# Side-chain replacements at a nanobody–cupin interface

The target is a putative cupin 2 conserved barrel domain protein from Nitrososphaerota: MVIVVRNWRNVHPTIAHKSGLDWRLLGMPAKTSGDIEVEVDPKFQCLKTITYVSLAKLQPTLSYEPHDHQDHEEVYYIISGSGQIKVGGESARFRDGDVIYIPEKAVHSITNDGSEMIEFLAFGGLTGGG

The starting binder is a nanobody: QVQLQQSGGGLVQAGGSLRLSCAASGRTSDILTMGWFRQAPGKEREFVGGIFIIVDFPTYADSVRGRFTISRDDAKATVYLQMNSLKPEDTAVYYCATFDSSSSRGGWRGNAIWGQGTQVTVSS

Predicted starting complex, target first:
């Protein structure tokens, strides 16, 4: 058995949604992806139903472009910082320690309207929806 | 487009220091990040550290944290890798890379622009 362990510091981040930084740590194999891009070293493409696991950092004044996913749901766990989240036409404020649920097909965006970095864990799961 | 020209490198004894340079030319206003990678013989290319230029946010891999420092000179569109306390295991070809800002998910595997590479050799 080979244990998979990865530290975000050893991973080059990508730019998520034309805005924040995204360290995609684990992913699915390329040929099972839905609308999920594969930017993960093949040896870390070990997920079967969880679609990805990322550390994300969103700098002050930035927002993700509004977007949705047709075949998976997402969860954000807020590690530090505060801001605004929009999901499906509703808005809420969040702070560190909050969990945010994003259903499949729901248009969503996260905004850092403060002066500190927002850090959050993000991951998704296949829903089987259409 | 953007092109990256590397300089620096060479042979140094363990415990020594080197500074690598990565100078960008072309449409440098589109550069949002600059990363450093290395590849040792018989090994996969690995991330060393990077800087997120719009927010001046450097990050470092565990193997080099505390020994390597990234800095920049915006007037010269140049990023530096200062390597201190060098060890034989730091021996590798070092590459700088940047990413196309037009992609929503830019990454080094897809649309990165790479420098030509610079050999660093650390003797024991």
């Amino acid at each position: 058995m080979v244990i998979v362990v990865r530290n975000w510091r050893n991973v080059h981040p990508t730019i998520a949604h034309k805005s924040g930084l995204d360290w995609r740590l684990l992913g699915m194999p390329a040929k099972t992806s839905g609308d999920i891009e594969v930017e993960v070293d093949p040896k870390f493409q070990c997920l079967k139903t969880i679609t990805y696991v990322s550390l994300a950092k969103l700098q002050p004044t930035l927002s993700y472009e509004p977007h949705d996913h047709q075949d998976h749901e997402e969860v954000y766990y807020i590690i530090s910082g505060s801001g605004q989240i929009k999901v499906g036409g509703e808005s809420a404020r969040f702070r560190d320690g909050d969990v945010i649920y994003i259903p499949e097909k729901a248009v969503h965006s996260i905004t850092n309207d403060g002066s500190e970095m927002i850090e959050f864990l993000a991951f998704g799961g296949l829903t089987g929806g259409g | 487009q953007v092109q990256l020209q590397q300089s620096g490198g060479g042979l140094v004894q363990a415990g020594g220091s080197l500074r690598l340079s990565c100078a960008a030319s072309g449409r440098t206003s589109d550069i949002l990040t600059m990363g450093w990678f290395r590849q040792a013989p018989g090994k996969e290319r690995e991330f060393v550290g990077g800087i997120f230029i719009i927010v001046d946010f450097p990050t470092y891999a565990d193997s080099v944290r505390g020994r390597f420092t990234i800095s920049r000179d915006d007037a010269k569109a140049t990023v530096y890798l200062q390597m201190n306390s060098l060890k034989p295991e730091d021996t590798a070809v070092y590459y700088c890379a940047t990413f196309d800002s037009s992609s929503s998910r830019g990454g080094w595997r897809g649309n990165a622009i790479w420098g030509q590479g610079t050999q660093v050799t650390v003797s024991s």

The site spans strands and loops of the target. Binder Phe37, Phe47 and Trp108 gather around target His12, while the binder's CDR2 loop lies against Leu21, Lys57, Gln59 and Met117. Residues are numbered sequentially along each chain, without an antibody numbering scheme. All structures and effects described here come from computational prediction and assessment of the interface, with nothing measured.

## CDR3 and CDR1 beside the target's N-terminal segment

Round 1 makes the replacement R105Y, which is expected to hurt binding badly. Binder Arg105 forms a salt bridge with target Asp22 and rests against Glu37, although it also lies near the positive Arg24. Tyrosine cannot keep the charge pairing, a plausible cause, but the variant cannot be placed reliably on the target. Arg105 stays.

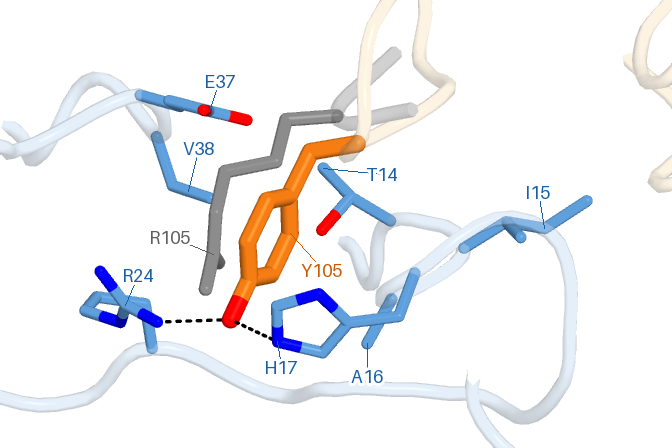
R105Y near target His17, Arg24 and Glu37, with the old side chain gray, the new one orange and target residues blue. Each close-up shows one of several predicted models, with close polar atoms joined by dashes; only those that persist from model to model count as bonds in the text.

In round 2, T33K is expected to reduce affinity sharply. Binder Thr33 only grazes target Ile15, and the lysine variant has no trustworthy binding position. A long, charged side chain may be hard to accommodate beside this hydrophobic residue, and the starting design is kept.

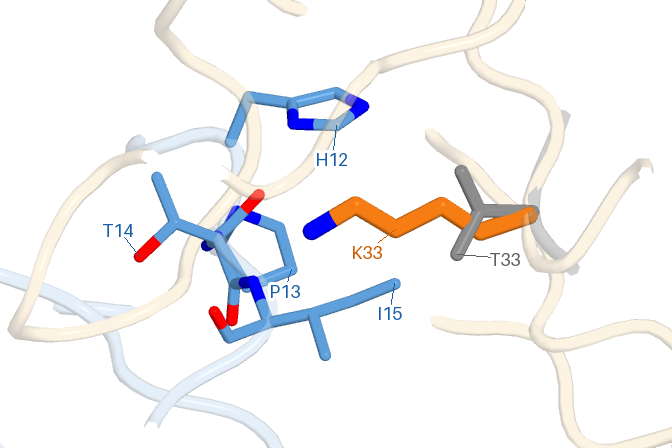
T33K laid onto the earlier pose, beside target His12, Pro13, Thr14 and Ile15.

Round 3 combines T33L+G107W and is expected to give a stronger binder. Binder Leu33 sits against target Pro13, and Trp107 reaches Asp35 and Ile36, where glycine only brushed Thr14. Binder Phe57 also gains Leu21, and Thr59 moves from target Trp8 to Trp23. Both replacements add nonpolar surface, so the gain may come from either or both. This becomes the best design so far.

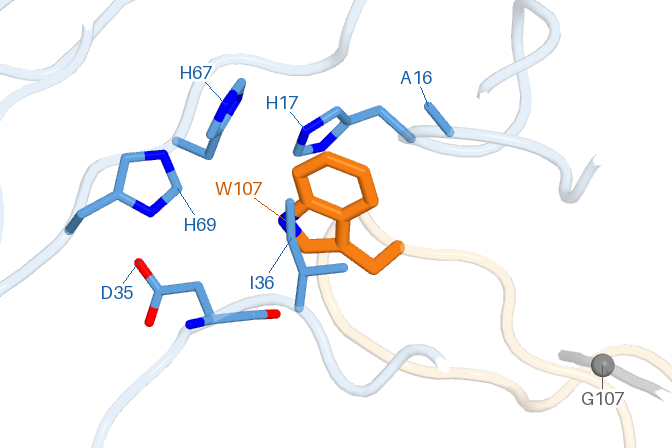
G107W near target His17, Asp35 and Ile36, with the old binder laid onto the new pose.

G106S+W107F, in round 4, is expected to leave affinity about the same. Binder Ser106 skims target Glu39, while Phe107 lies against His12 instead of Asp35 and Ile36. Binder Glu44 gains a salt bridge to target Lys43. Another aromatic ring thus seems acceptable at 107, but the pair is not adopted.

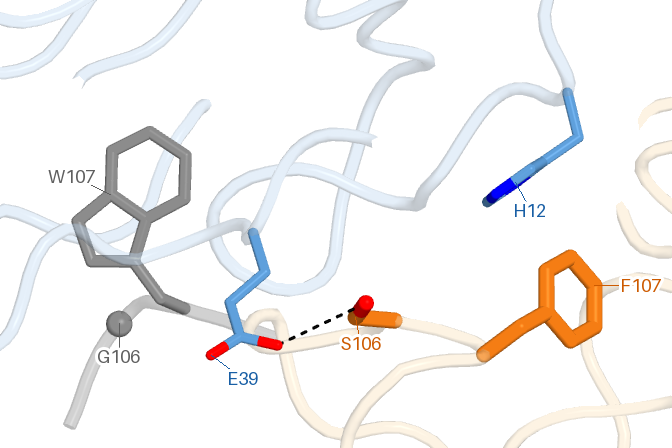
G106S+W107F near target His12 and Glu39, with the old binder laid onto the new pose.

Round 5 tries L33N+R109D, which is expected to hurt. Binder Asn33 gives up leucine's contact with target Pro13 and hardly reaches His12. Arg109 lay lightly against target Glu37, whereas Asp109 brings a negative charge close to Glu39. The binder shifts, and its Leu32 loses Ile15. Lost nonpolar contact and charge repulsion could both contribute, and neither replacement is kept.

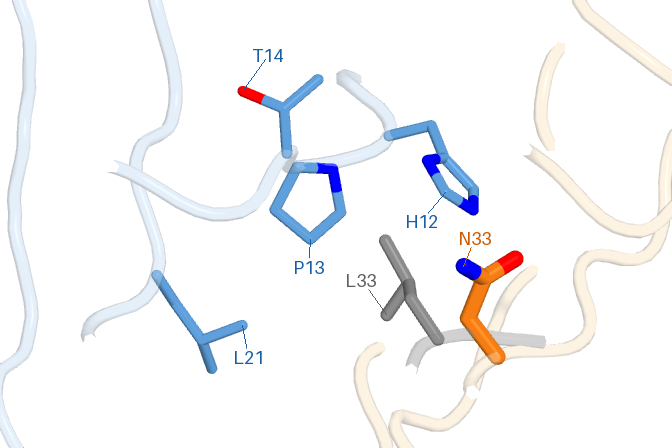
L33N beside target His12, Pro13, Thr14 and Leu21.

With G106T+W107V, round 6 is expected to produce a much weaker binder. Valine cannot match the reach of binder Trp107 toward target Asp35 and Ile36, and two β-branched residues may restrict the loop. These explanations are tentative because the variant's placement is uncertain. The round 3 design stands.

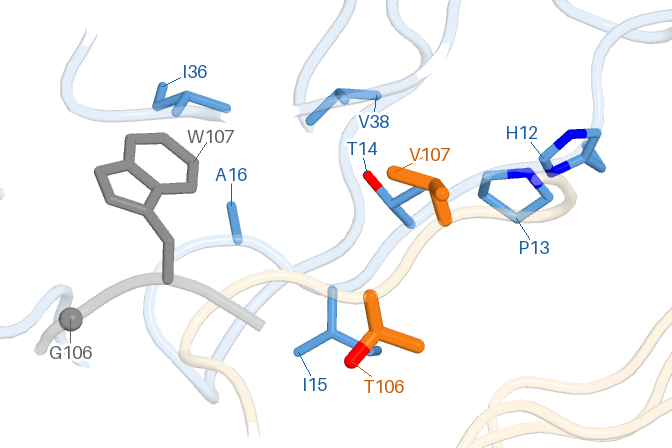
G106T+W107V laid onto the earlier pose, near target Thr14, Ile36 and Val38.

Round 7 introduces F99R+R109G and is expected to reduce affinity. Binder Phe99 lightly touches target His12, and its arginine substitute makes equally faint contact with Thr14 and Ile15. Gly109 has no consistent partner. Such marginal contacts do not explain the loss, and the pair is dropped.

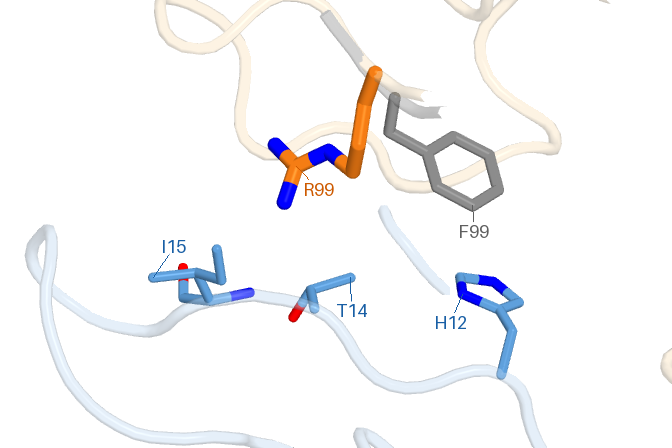
F99R beside target His12, Thr14 and Ile15.

In round 8, G106F is expected to make little difference. Binder Gly106 has no stable contact, while phenylalanine leans on target Glu37. There is evidently room for a ring, but an acidic neighbor may offer it little hydrophobic benefit. Gly106 remains.

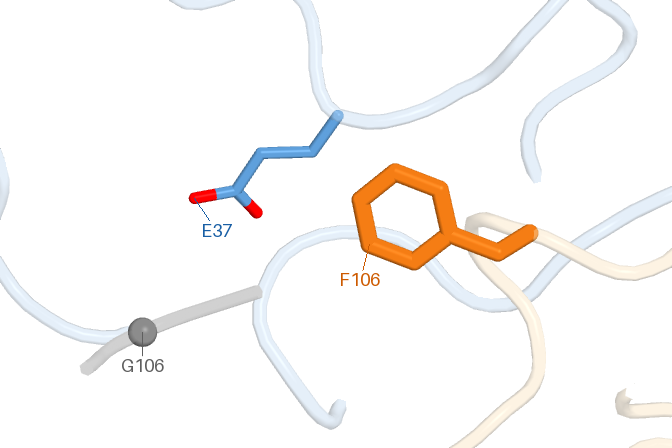
G106F beside target Glu37, with the old binder laid onto the new pose.

## The CDR2 face and the surface around His12

Round 9 pairs F52N+G106R, and the result is expected to be a far weaker binder. Binder Phe52 nestles among target Ile15, Ser19, Leu21, Gln59 and Leu62, a largely nonpolar patch that a small amide would probably cover poorly. Arg106 adds a charge where glycine had no regular partner. No dependable complex emerges, so the two effects cannot be separated, and both replacements are discarded.

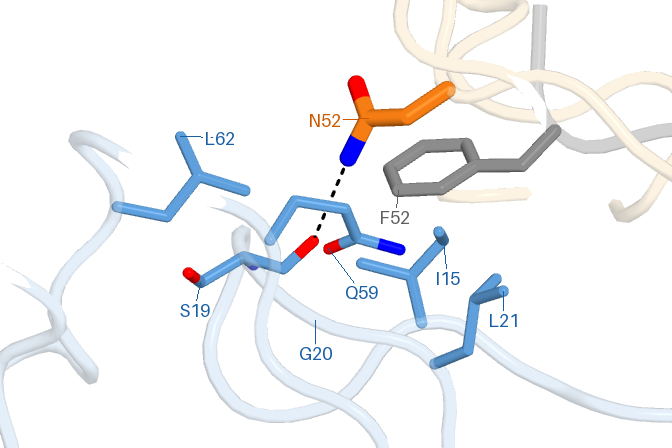
F52N among target Ile15, Ser19, Leu21, Gln59 and Leu62.

N111Y, in round 10, is expected to enhance affinity. Binder Asn111 makes no lasting contact, but tyrosine lies against target His12 and Pro13 and hydrogen-bonds to the Pro13 backbone. A ring carrying a hydroxyl suits a surface that offers both flat side chains and an accessible backbone carbonyl.

The binder also shifts: its Leu33 gains target Leu21, Phe99 gains Thr14, and Glu44 pairs with Lys43. Trp107 now lies against His12 and the loop from Glu39 to Pro42. Tyr111 joins Leu33 and Trp107 in the best design so far.

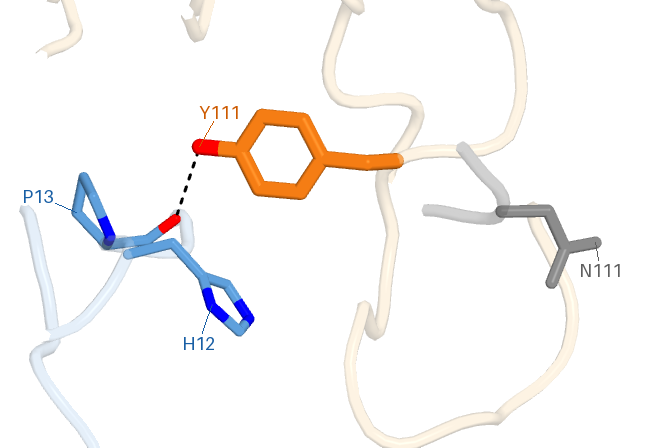
N111Y beside target His12 and Pro13.

Round 11 tests L33I+W107G, which is expected to hurt. Binder Ile33 keeps target Pro13, Thr14 and Ile15 but misses Leu21. Gly107 leaves only glancing contacts where tryptophan covered His12 and the Glu39–Pro42 loop. Binder Phe52 loses Leu62, while Trp108 gains a backbone hydrogen bond to His12. Reduced coverage at either position could explain the result, and the round 10 design is retained.

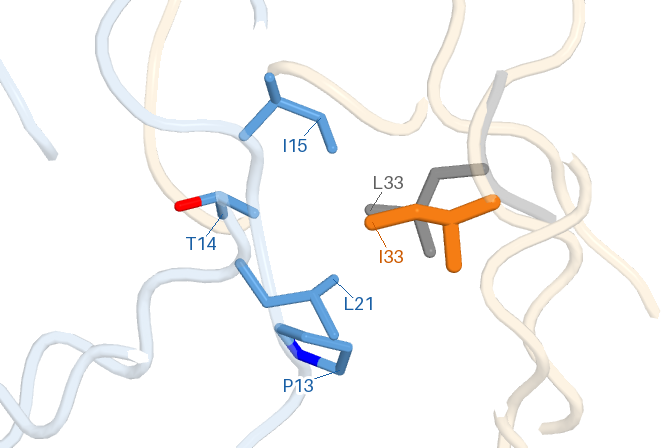
L33I beside target Pro13, Thr14, Ile15 and Leu21.

In round 12, F57S+G106D is expected to yield a weaker binder. Binder Phe57 spans target Leu21, Lys57 and Met117, and serine holds none of them. Asp106 faintly meets Ile15 and Lys18, whereas glycine grazed Glu39. The binder shifts, separating its Leu33 from Leu21 and its Phe52 from Gln59. Removing the ring is a plausible cause, though the aspartate may contribute. Neither is carried forward.

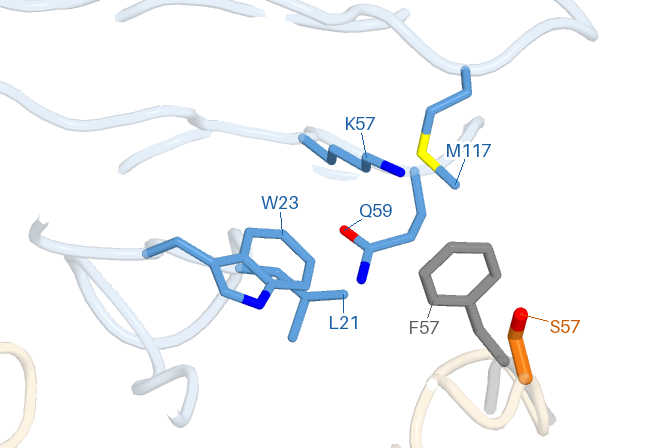
F57S near target Leu21, Trp23, Lys57, Gln59 and Met117.

The single replacement F52L, in round 13, is expected to reduce affinity greatly. Binder Leu52 still meets target Ile15, Leu21 and Gln59 but loses Leu62, which Val55 picks up. Farther away, binder Trp107 loses Pro42 and the Glu44–Lys43 salt bridge disappears. The penalty is larger than these modest changes suggest. Since leucine is also hydrophobic, the ring's size and flat shape probably matter, and Phe52 stays.

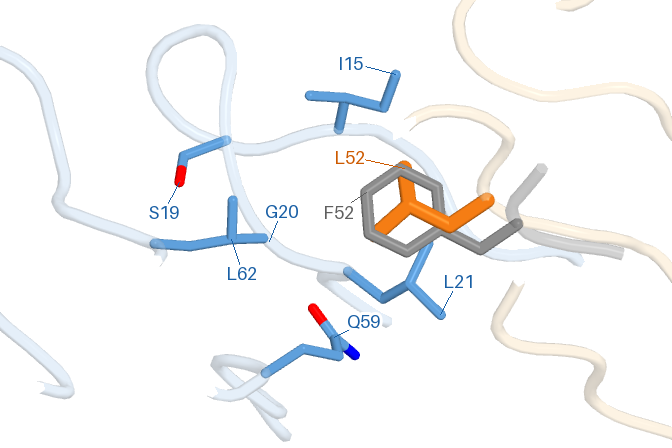
F52L among target Ile15, Ser19, Leu21, Gln59 and Leu62.

Round 14 makes F57Q, which is expected to hurt severely. The binder's phenylalanine offers a broad nonpolar face to target Leu21, Met117 and Lys57, whose side chain is largely hydrocarbon. A flexible, polar glutamine is probably a poor substitute, although no credible binding arrangement is available to show why. Phe57 is kept.

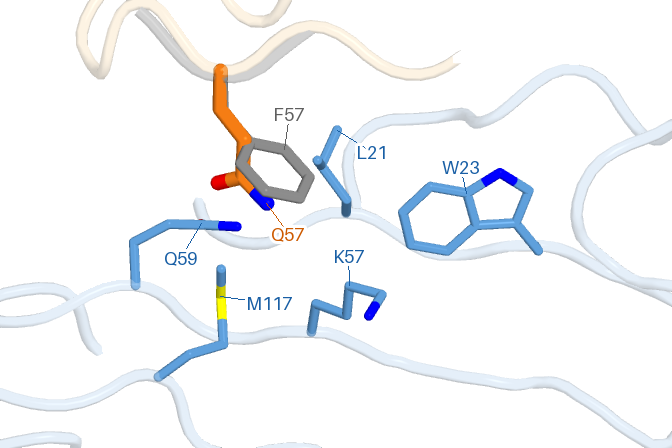
F57Q laid onto the earlier pose, near target Leu21, Lys57 and Met117.

## CDR3 along the Glu39 loop

R109H is the replacement in round 15, and it is expected to weaken binding. Binder Arg109 brushes target His12, Thr14 and Glu39, while histidine brushes only Glu39. Binder Trp107 also loses Val40. Arginine's length and positive charge may suit this acidic stretch even without a salt bridge, which would also fit the results with aspartate and glycine. Arg109 remains.

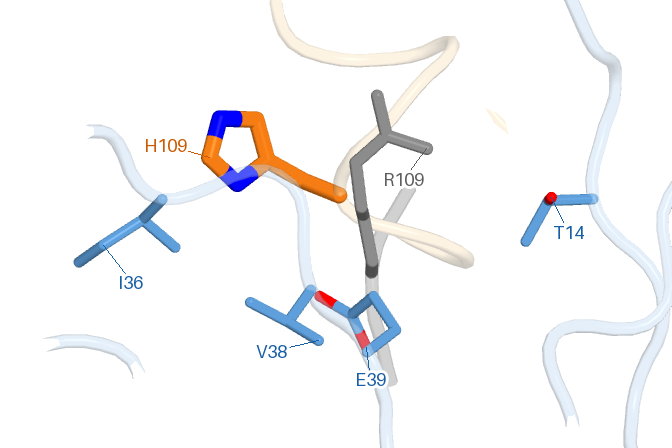
R109H near target Thr14, Ile36, Val38 and Glu39.

Round 16 combines L33A+W107S and is expected to give a much weaker binder. Binder Ala33 no longer holds target Pro13, Thr14, Ile15 or Leu21, and Ser107 retains only a trace of contact with Glu39. The binder shifts, and its Phe52 loses Leu62. Shrinking both side chains probably leaves too much surface uncovered, though their shares are unknown. The pair is rejected.

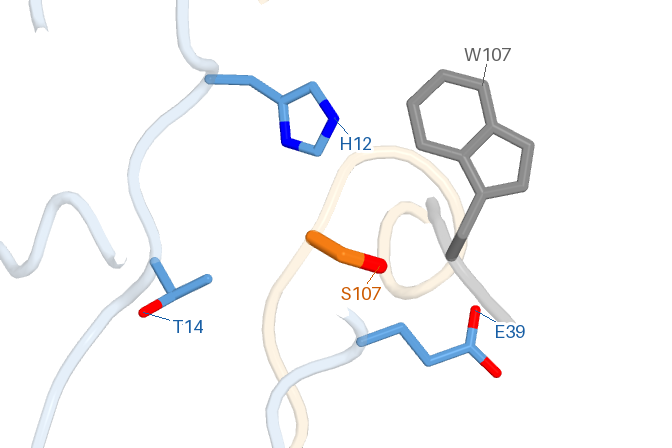
L33A+W107S near target His12, Thr14 and Glu39, with the old binder laid onto the new pose.

## The assembled interface

The best design overall is that of round 10, carrying T33L+G107W+N111Y: QVQLQQSGGGLVQAGGSLRLSCAASGRTSDILLMGWFRQAPGKEREFVGGIFIIVDFPTYADSVRGRFTISRDDAKATVYLQMNSLKPEDTAVYYCATFDSSSSRGWWRGYAIWGQGTQVTVSS

It is expected to be a much stronger binder than the starting nanobody, although its modelled interface is only moderately certain.

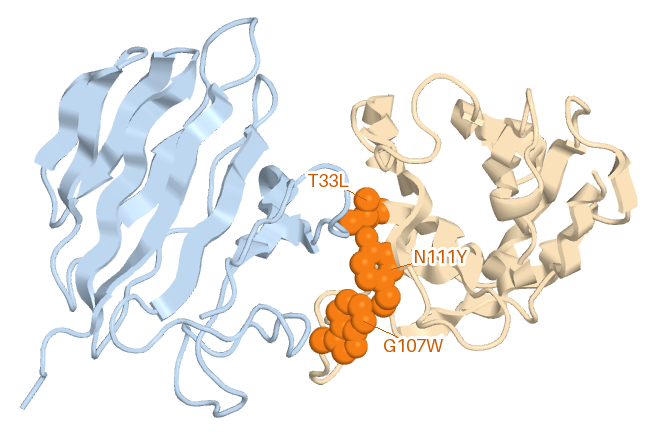
The whole final complex, with the target pale blue, the binder pale orange and side chains that differ from the start as orange spheres.

The predictions favor broad aromatic and hydrophobic coverage of this target. Binder positions 52 and 57 prefer phenylalanine, over the Ile15–Leu21–Leu62 patch and the Leu21–Lys57–Met117 patch respectively. Position 111 benefits from tyrosine, which contacts target His12 and Pro13 and bonds to the backbone. Leucine at 33, along target Pro13–Ile15, and a large aromatic at 107, between His12 and the Glu39–Pro42 loop, are also favored, though their benefits appear only in combined replacements.

Arginine is preferred at binder positions 105 and 109, near acidic target residues, while position 106 accepts either glycine or phenylalanine. The salt bridge from binder Glu44 to target Lys43 is a poor guide by itself, since it appears in variants predicted to be stronger, unchanged and weaker. The predictions argue against lysine at 33, smaller or polar substitutes for the CDR2 rings, and shrinking positions 33 and 107 together.